Scientist: The target is a bacterial deoxynucleotide monophosphate kinase.

Target sequence: MSNIIAFTGKARSGKDTSCSIVKNILEDEYGYNVAVMAYADNLKLSASKIFDLTWNDLYGETKETPQVFDLSYHELMFKVAEAMEFTFRGERYHNDFKLMSELTGRLIMELKKVAKPTLLTRLGFSKKYKFSSRQIQQIWGTEVIRKVMGDKFWAKDLEKRMANFFEVCSLKN

Starting binder: MDLYPSDEELFELFIEFLIYLAQKRARAEGRELDESEALSSLSPEELEDFAQAYESAREHIRRLSR

A model of the two together, with the target as the first chain:
């Protein structure tokens, strides 16, 4: 039996608070197994693994704060591969050198359009640039992943996560 | 400063990536391989597929580097 409750609204509409309240009631009062899923969950998770973003960087007060990141191709490619493996288990995207190279190359290209080089980078001594978690998430999700892997990638990912949750619940019975 | 690797740097990265993948596969099976063992564990079919992926990545990076 598949039951889905969707919350929608503009930013800061209280939808996350409402969702948390409903989850707690269903679990605590009625004993249901409840999962909360958003379209951007795996976008945020993968971006956080590439750039070591904190919860506050993803959801909180430091999302807009520019931070310094290394745009070295070598380092980023392994970070992208690790993030893809961690986030999308079972898909084996991380095994595809061409795909990892395409994602990394586009990530650098798009981030460089908005990034501010550090002083050492202006002098040619580093590859470090300033940008915010918000810029990372926007670029990674739309300009990199959707461009390389398809416009419907995130919607299909959500569909797979929902299907897997229902399969796991069935097996636990 | 150029953020994209030269052909030589990309080839070195490609070899590191192959070692990384082979070592990960072995660790999932409970084995630890050194770099030589990791490269030797790749079949001729795998090497051919990886070589094609390398050439595609090289062409892509050349387009980005212009």
């Amino acid at each position: 039996m598949s039951n889905i409750i969707a919350f929608t609204g503009k930013a800061r509409s209280g939808k996350d608070t409402s969702c948390s309240i409903v989850k707690n009631i269903l679990e605590d009062e009625y004993g249901y197994n409840v999962a909360v899923m958003a379209y951007a969950d795996n976008l945020k998770l993968s971006a956080s693994k590439i750039f070591d973003l904190t919860w506050n960087d993803l959801y909180g007060e430091t999302k807009e704060t520019p931070q310094v990141f290394d745009l070295s191709y070598h380092e980023l490619m392994f970070k992208v591969a690790e993030a893809m493996e961690f986030t999308f288990r079972g898909e084996r995207y991380h095994n595809d050198f061409k795909l990892m190279s395409e994602l990394t190359g586009r990530l650098i290209m798009e981030l460089k359009k908005v990034a501010k080089p550090t002083l050492l980078t202006r002098l040619g001594f580093s590859k470090k640039y300033k940008f915010s978690s918000r810029q990372i998430q926007q670029i990674w999700g739309t300009e990199v992943i959707r461009k390389v892997m398809g416009d419907k990638f995130w919607a299909k990912d959500l569909e797979k996560r929902m299907a897997n949750f229902f399969e796991v619940c069935s097996l636990k019975n | 400063m150029d953020l994209y690797p030269s052909d030589e740097e990309l080839f070195e990265l490609f070899i590191e990536f192959l070692i990384y993948l082979a070592q990960k596969r072995a660790r999932a099976e409970g084995r630890e391989l050194d770099e030589s063992e990791a490269l030797s564990s790749l079949s001729p079919e795998e090497l051919e597929d990886f070589a094609q992926a390398y050439e595609s990545a090289r062409e892509h990076i050349r387009r980005l580097s212009r």

All structures and binding effects discussed here are predictions, not measurements.

What does Leu10Ile, in the binder's first helix, do?

Colleague: Predicted affinity decreases sharply. Leu10 only grazes the target's Phe97, yet with isoleucine the model cannot place the binder reliably. So faint a contact doesn't explain the loss. Isoleucine branches next to the backbone, which may disturb the helix or the binder's own packing. The starting design remains the baseline.

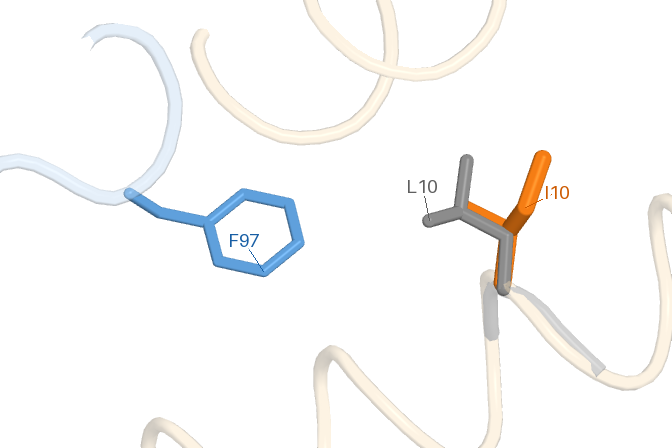
Leu10Ile beside target Phe97, with the old side chain in gray, the new one in orange and the target in blue. Throughout, dashed lines are the polar contacts of just the one model drawn; the discussion ignores those that don't recur across predictions.

Scientist: What about Leu21Arg, further along that helix?

Colleague: That variant underperforms in silico, so leucine stays. Leu21 rests against the target's His94 and Asn95, while the arginine version has no dependable bound arrangement. A long, charged side chain probably fits this spot less well than a compact hydrophobic one.

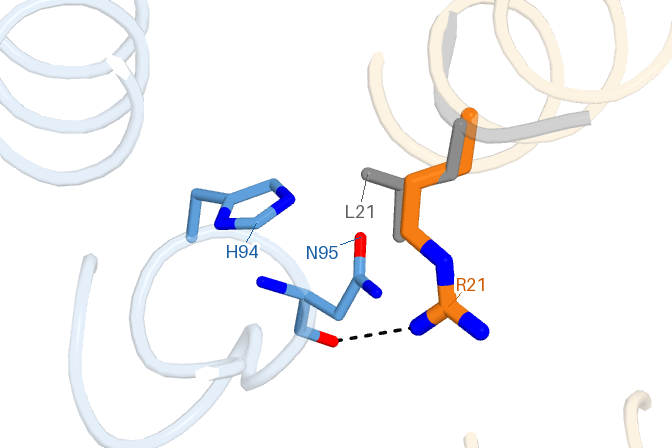
Leu21Arg with the target's His94 and Asn95.

Scientist: In the binder's third helix, how does His60Phe fare?

Colleague: Predicted affinity is essentially unchanged. Either ring lies against the target's Glu102, which suggests that histidine's polar nitrogens aren't essential there. Elsewhere, the binder's Tyr4 loses its hydrogen bond to the backbone of target Gly105, with no evident net cost. The baseline keeps His60.

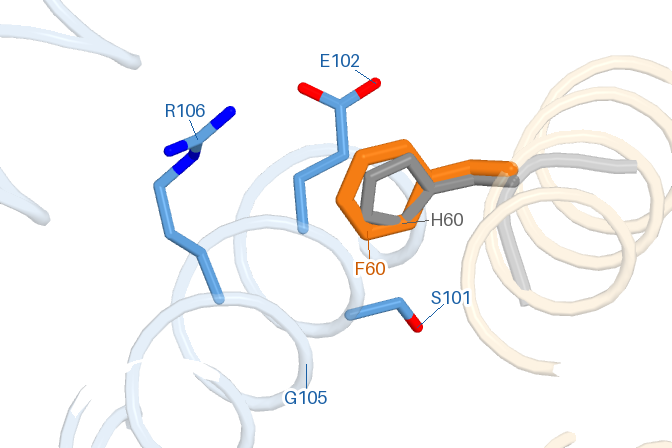
His60Phe near target Ser101, Glu102, Gly105 and Arg106.

Scientist: And Pro5Met, in the binder's opening loop?

Colleague: By the model, this variant is far less likely to bind, and it is dropped. Pro5 sits against the target's Tyr73; with methionine, no convincing complex emerges. Proline's ring restricts the backbone, so it may hold the loop in a shape that flexible methionine cannot maintain.

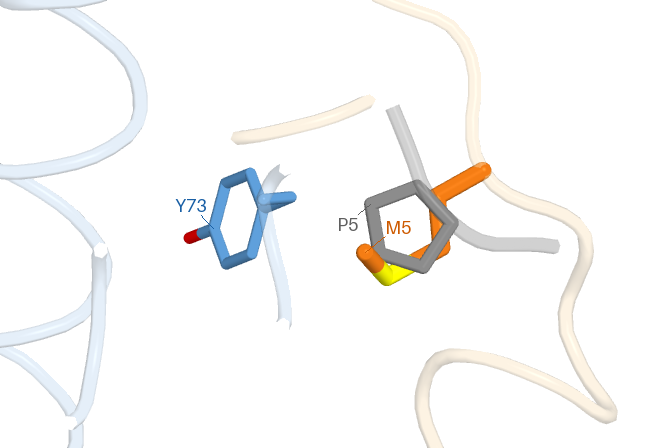
Pro5Met next to the target's Tyr73.

Scientist: What happens with Phe17Tyr, in the first helix?

Colleague: Predicted affinity increases greatly, and this variant becomes the baseline. Phe17 nestles among the target's Met77, Phe78, Phe97 and Met100. Tyrosine gives up Met100 but keeps the others, reaches Ala81 and forms a hydrogen bond to the backbone of target His94. The binder's Lys24 also comes to lean on His94, and its Ala53 on Phe97. The likely advantage is that the ring still fills a hydrophobic patch while the added hydroxyl finds a polar partner at its edge.

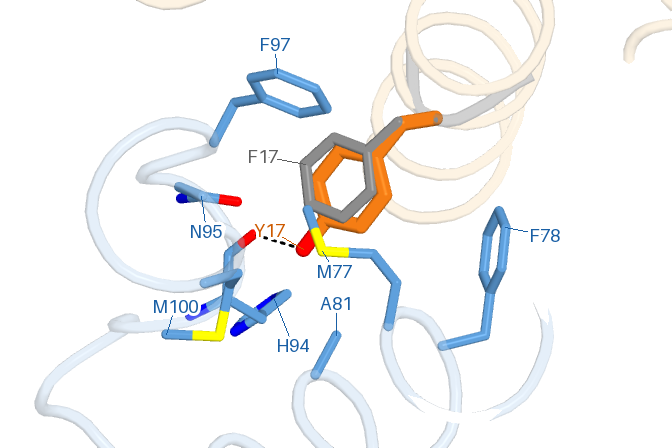
Phe17Tyr among target Met77, Phe78, Ala81, His94, Asn95, Phe97 and Met100.

Scientist: With Tyr17 in place, what does Leu3Val do in the opening loop?

Colleague: It underperforms the baseline by a wide margin in silico. Leu3 fits among the target's Leu71, Ile108, Lys112, Lys127 and Tyr129. The shorter valine loses Lys112 and Tyr129, though its backbone gains a hydrogen bond to that of target Tyr73.

Contacts shift along the first helix too. The binder's Phe14, Glu16 and Leu18 pick up target Met77, Phe78 and Phe97 respectively, while its Leu21 and Lys24 leave target His94, and Leu21 also leaves Asn95. Valine seems to fill the pocket poorly, and the new contacts don't compensate. Leu3 stays.

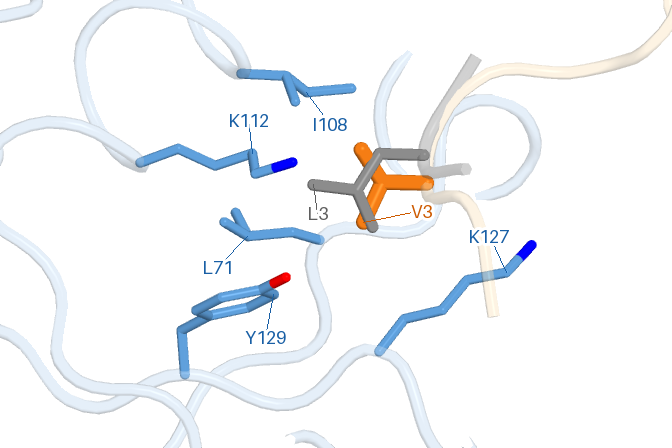
Leu3Val with target Leu71, Ile108, Lys112, Lys127 and Tyr129.

Scientist: How does Leu13Glu, in the first helix, compare with the baseline?

Colleague: It brings a large decrease in predicted affinity and isn't kept. Leu13 lies against the target's Tyr73, His74, Met77 and Phe78, a largely aromatic and hydrophobic surface. With glutamate, the binder's placement becomes uncertain. Burying a carboxylate there would probably strip away its water without offering enough in return.

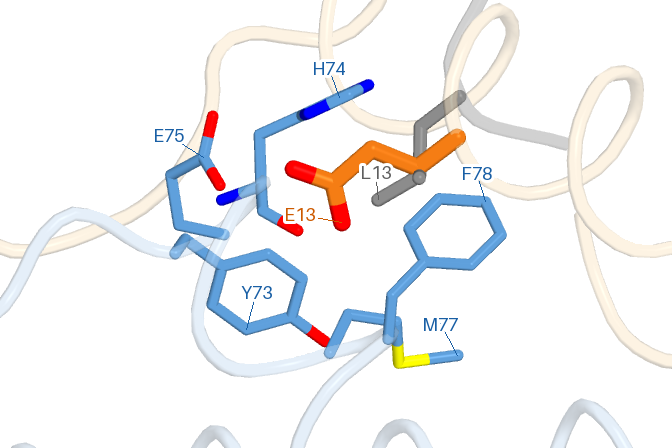
Leu13Glu, with the variant overlaid on the earlier design's pose, near target Tyr73, His74, Glu75, Met77 and Phe78.

Scientist: Back in the opening loop, what about Leu3Ile?

Colleague: The model makes this variant less likely to bind, so the baseline retains leucine. Isoleucine still meets the target's Leu71, Ile108 and Lys112, but loses Lys127 and Tyr129. It is the same size as leucine, so hydrophobic bulk alone appears insufficient. Both valine and isoleucine branch near the backbone and both miss Tyr129, suggesting that this pocket suits leucine's more distant branch.

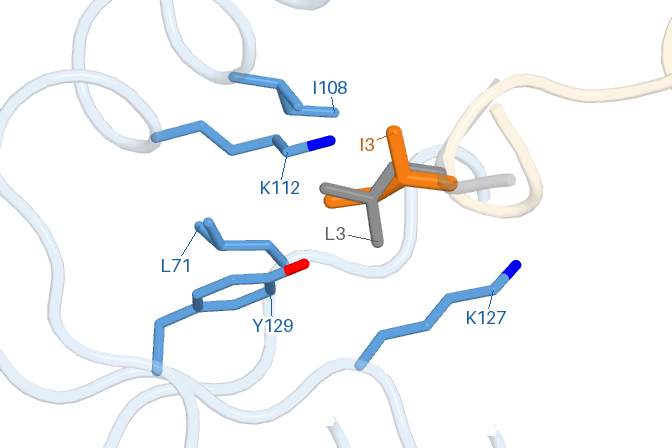
Leu3Ile amid the target's Leu71, Ile108, Lys112, Lys127 and Tyr129.

Scientist: What comes of Tyr20Trp, in the first helix?

Colleague: This variant outperforms the baseline in silico. Tyr20 leans only on the target's Phe78, whereas tryptophan keeps that contact and extends to Ala81, Glu82 and His94. Its broader ring system plausibly covers surface that tyrosine leaves open, right beside the patch that the binder's Tyr17 occupies. The baseline now carries both Tyr17 and Trp20.

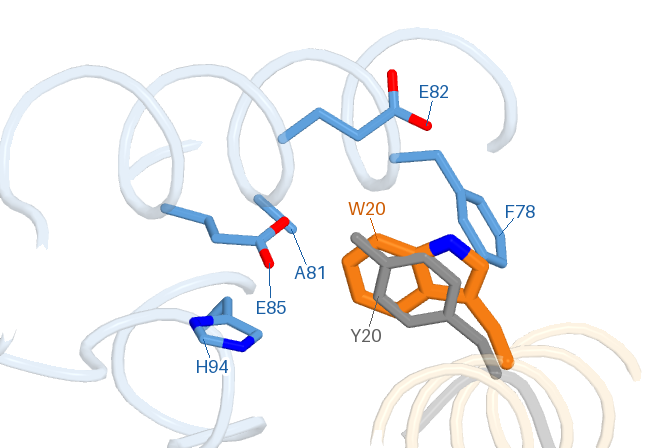
Tyr20Trp beside target Phe78, Ala81, Glu82, Glu85 and His94.

Scientist: On that baseline, how does Pro5Ser do in the opening loop?

Colleague: Predicted affinity decreases steeply, and proline is retained. Serine loses proline's contact with target Tyr73 and finds no lasting replacement. The binder's Leu3 also comes away from target Leu71, Lys112 and Lys127, and both it and the binder's Met1 settle against target Met109. Together with the methionine result, this suggests that proline positions the loop so that Leu3 can sit in its pocket.

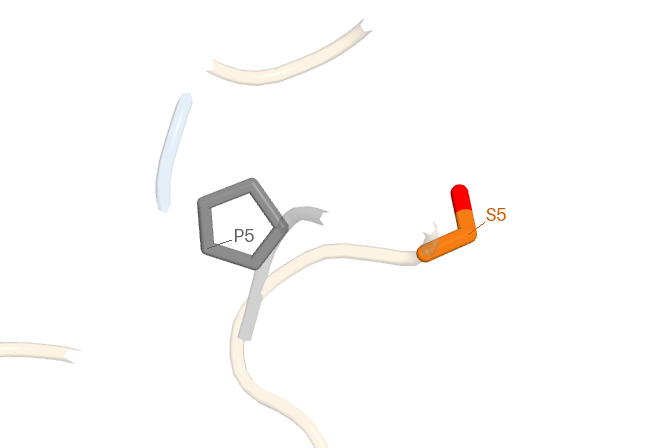
Pro5Ser, with the old binder overlaid on the new pose and no target residue near enough to draw.

Scientist: And Tyr54Trp, in the third helix?

Colleague: In silico it underperforms, so Tyr54 stays. Both side chains merely brush the target's Phe97, and the contacts don't account for the difference. The larger ring might be harder to accommodate within the binder itself.

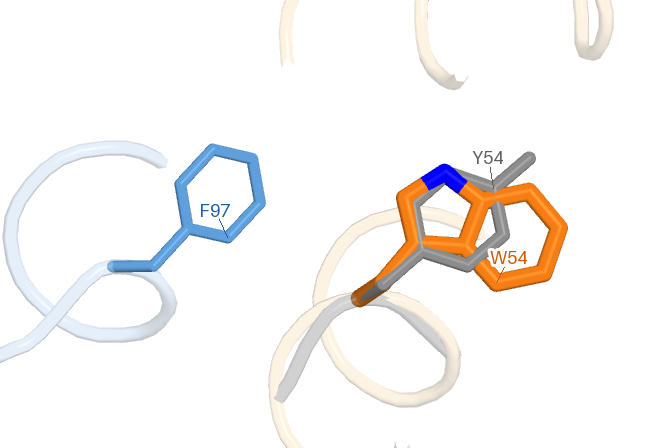
Tyr54Trp near the target's Phe97.

Scientist: What does Glu16Arg, a charge reversal in the first helix, do?

Colleague: It leaves the design less likely to bind, by the model. Glu16 makes a hydrogen bond to the target's His74; arginine loses it and lies against Phe78 instead. The binder's Tyr17 also loses target Ala81, and its Leu21 loses His94.

There are gains: a backbone hydrogen bond between binder Leu3 and target Tyr73, a hydrogen bond from Tyr17 to the backbone of target Asn95, and packing of binder Tyr54 against target Phe97. The bond to His74 may be worth more, though so much shifting leaves the cause uncertain. The baseline keeps Glu16.

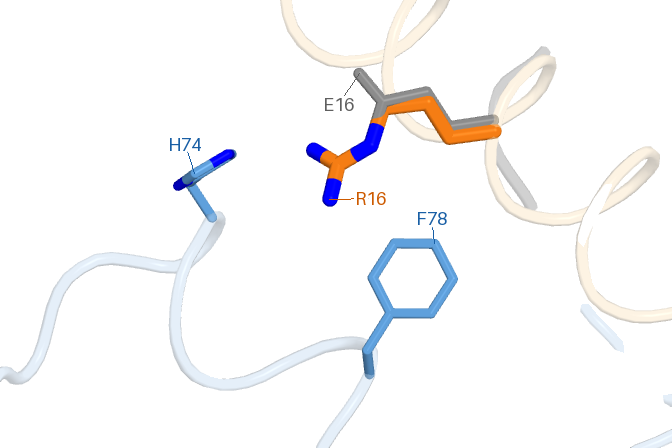
Glu16Arg with target His74 and Phe78.

Scientist: How about Phe50His, in the third helix?

Colleague: It performs on a par with the baseline in silico and isn't adopted. Either residue only skims the target's Asn95. The binder's Leu10 and Glu16 gain contacts with target Phe97 and Phe78 respectively, while its Ala53 loses Phe97. Its Tyr17 trades packing against target Ala81 for a hydrogen bond to Asn95's backbone. These shifts may roughly cancel.

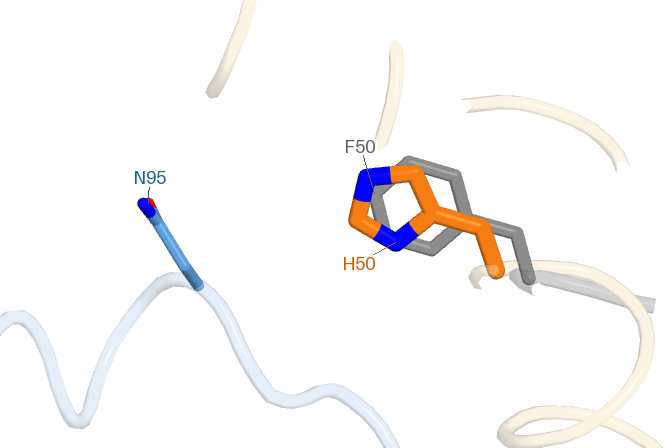
Phe50His beside the target's Asn95.

Scientist: What happens with Met1Asp, at the binder's amino terminus?

Colleague: Predicted affinity holds about level, and Met1 stays. Both residues make only glancing contact with the target's Lys112. Aspartate could in principle pair with that lysine, but no salt bridge appears, perhaps because the chain end is mobile and exposed to water.

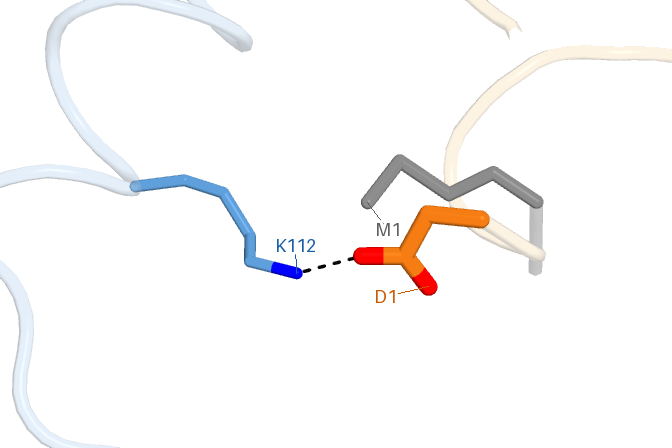
Met1Asp near target Lys112.

Scientist: And Glu32Thr, in the loop after the first helix?

Colleague: By the model, this variant is about as likely to bind as the baseline, which stays as it is. Neither glutamate nor threonine has a persistent contact with the target, so removing this negative charge probably matters little to the interface.

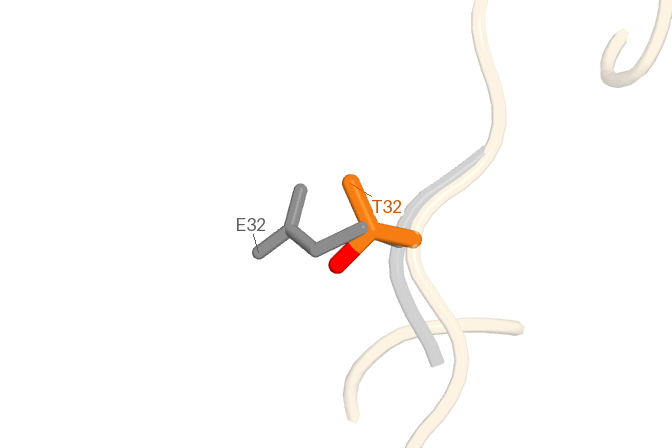
Glu32Thr, with no target residue close enough to show.

Scientist: What does Arg31Val do in the same loop?

Colleague: There is no appreciable shift in predicted affinity, and the change isn't carried forward. Arginine doesn't consistently engage the target, and neither does valine. That likely explains why such different side chains are tolerated.

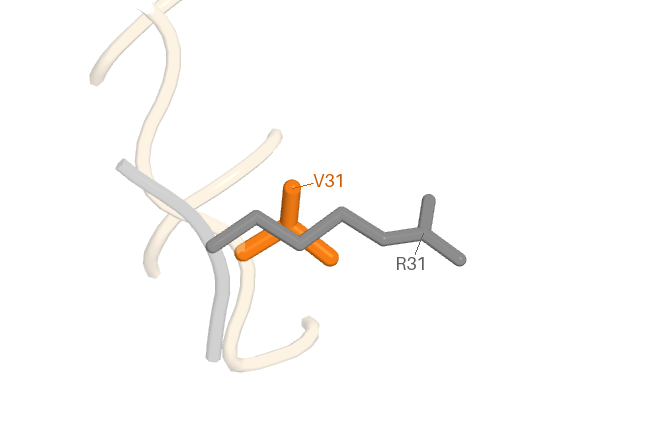
Arg31Val, with no target residue within drawing range.

Scientist: Which design comes out best overall?

Colleague: The one carrying Phe17Tyr and Tyr20Trp. Its predicted affinity is far higher than the starting design's, and its interface is modelled with confidence.

Final binder: MDLYPSDEELFELFIEYLIWLAQKRARAEGRELDESEALSSLSPEELEDFAQAYESAREHIRRLSR

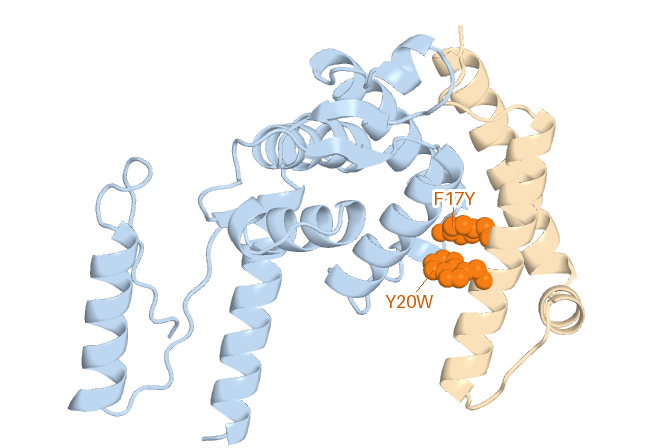
The whole final complex, with the target in pale blue, the binder in pale orange and the side chains from Phe17Tyr and Tyr20Trp as orange spheres.

Scientist: So what does this target want from a binder?

Colleague: The predictions favor a helix that lays hydrophobic side chains over the target's Met77, Phe78 and Phe97, with polar partners around the edges. On the binder, that means leucine at 13, a tyrosine at 17 that can hydrogen-bond to the backbone of target His94, a broad tryptophan at 20 and leucine at 21. The binder's Glu16 bonds to target His74, and its Lys24 forms a salt bridge with target Glu85, although no variant tests that bridge.

They also favor a well-defined opening loop, with the binder's Leu3 in the pocket lined by target Leu71, Ile108 and Tyr129, and its Pro5 against target Tyr73. Between them, Tyr4 hydrogen-bonds to the target backbone at Gly105 and Met109. The third helix adds further packing, and its position 60 accepts either histidine or phenylalanine.

Scientist: And what should a designer avoid?

Colleague: The predictions argue against glutamate at binder position 13, arginine at 16 or 21, branching near the backbone at 3 or 10, and replacing Pro5. A larger ring isn't automatically useful: tryptophan raises predicted affinity at 20, where it reaches more target surface, but lowers it at 54, where it doesn't. The changes at 1, 31, 32 and 50 make little difference. What the predictions reward is keeping an aromatic side chain already seated on the target and extending it toward neighboring surface or a backbone hydrogen-bond partner.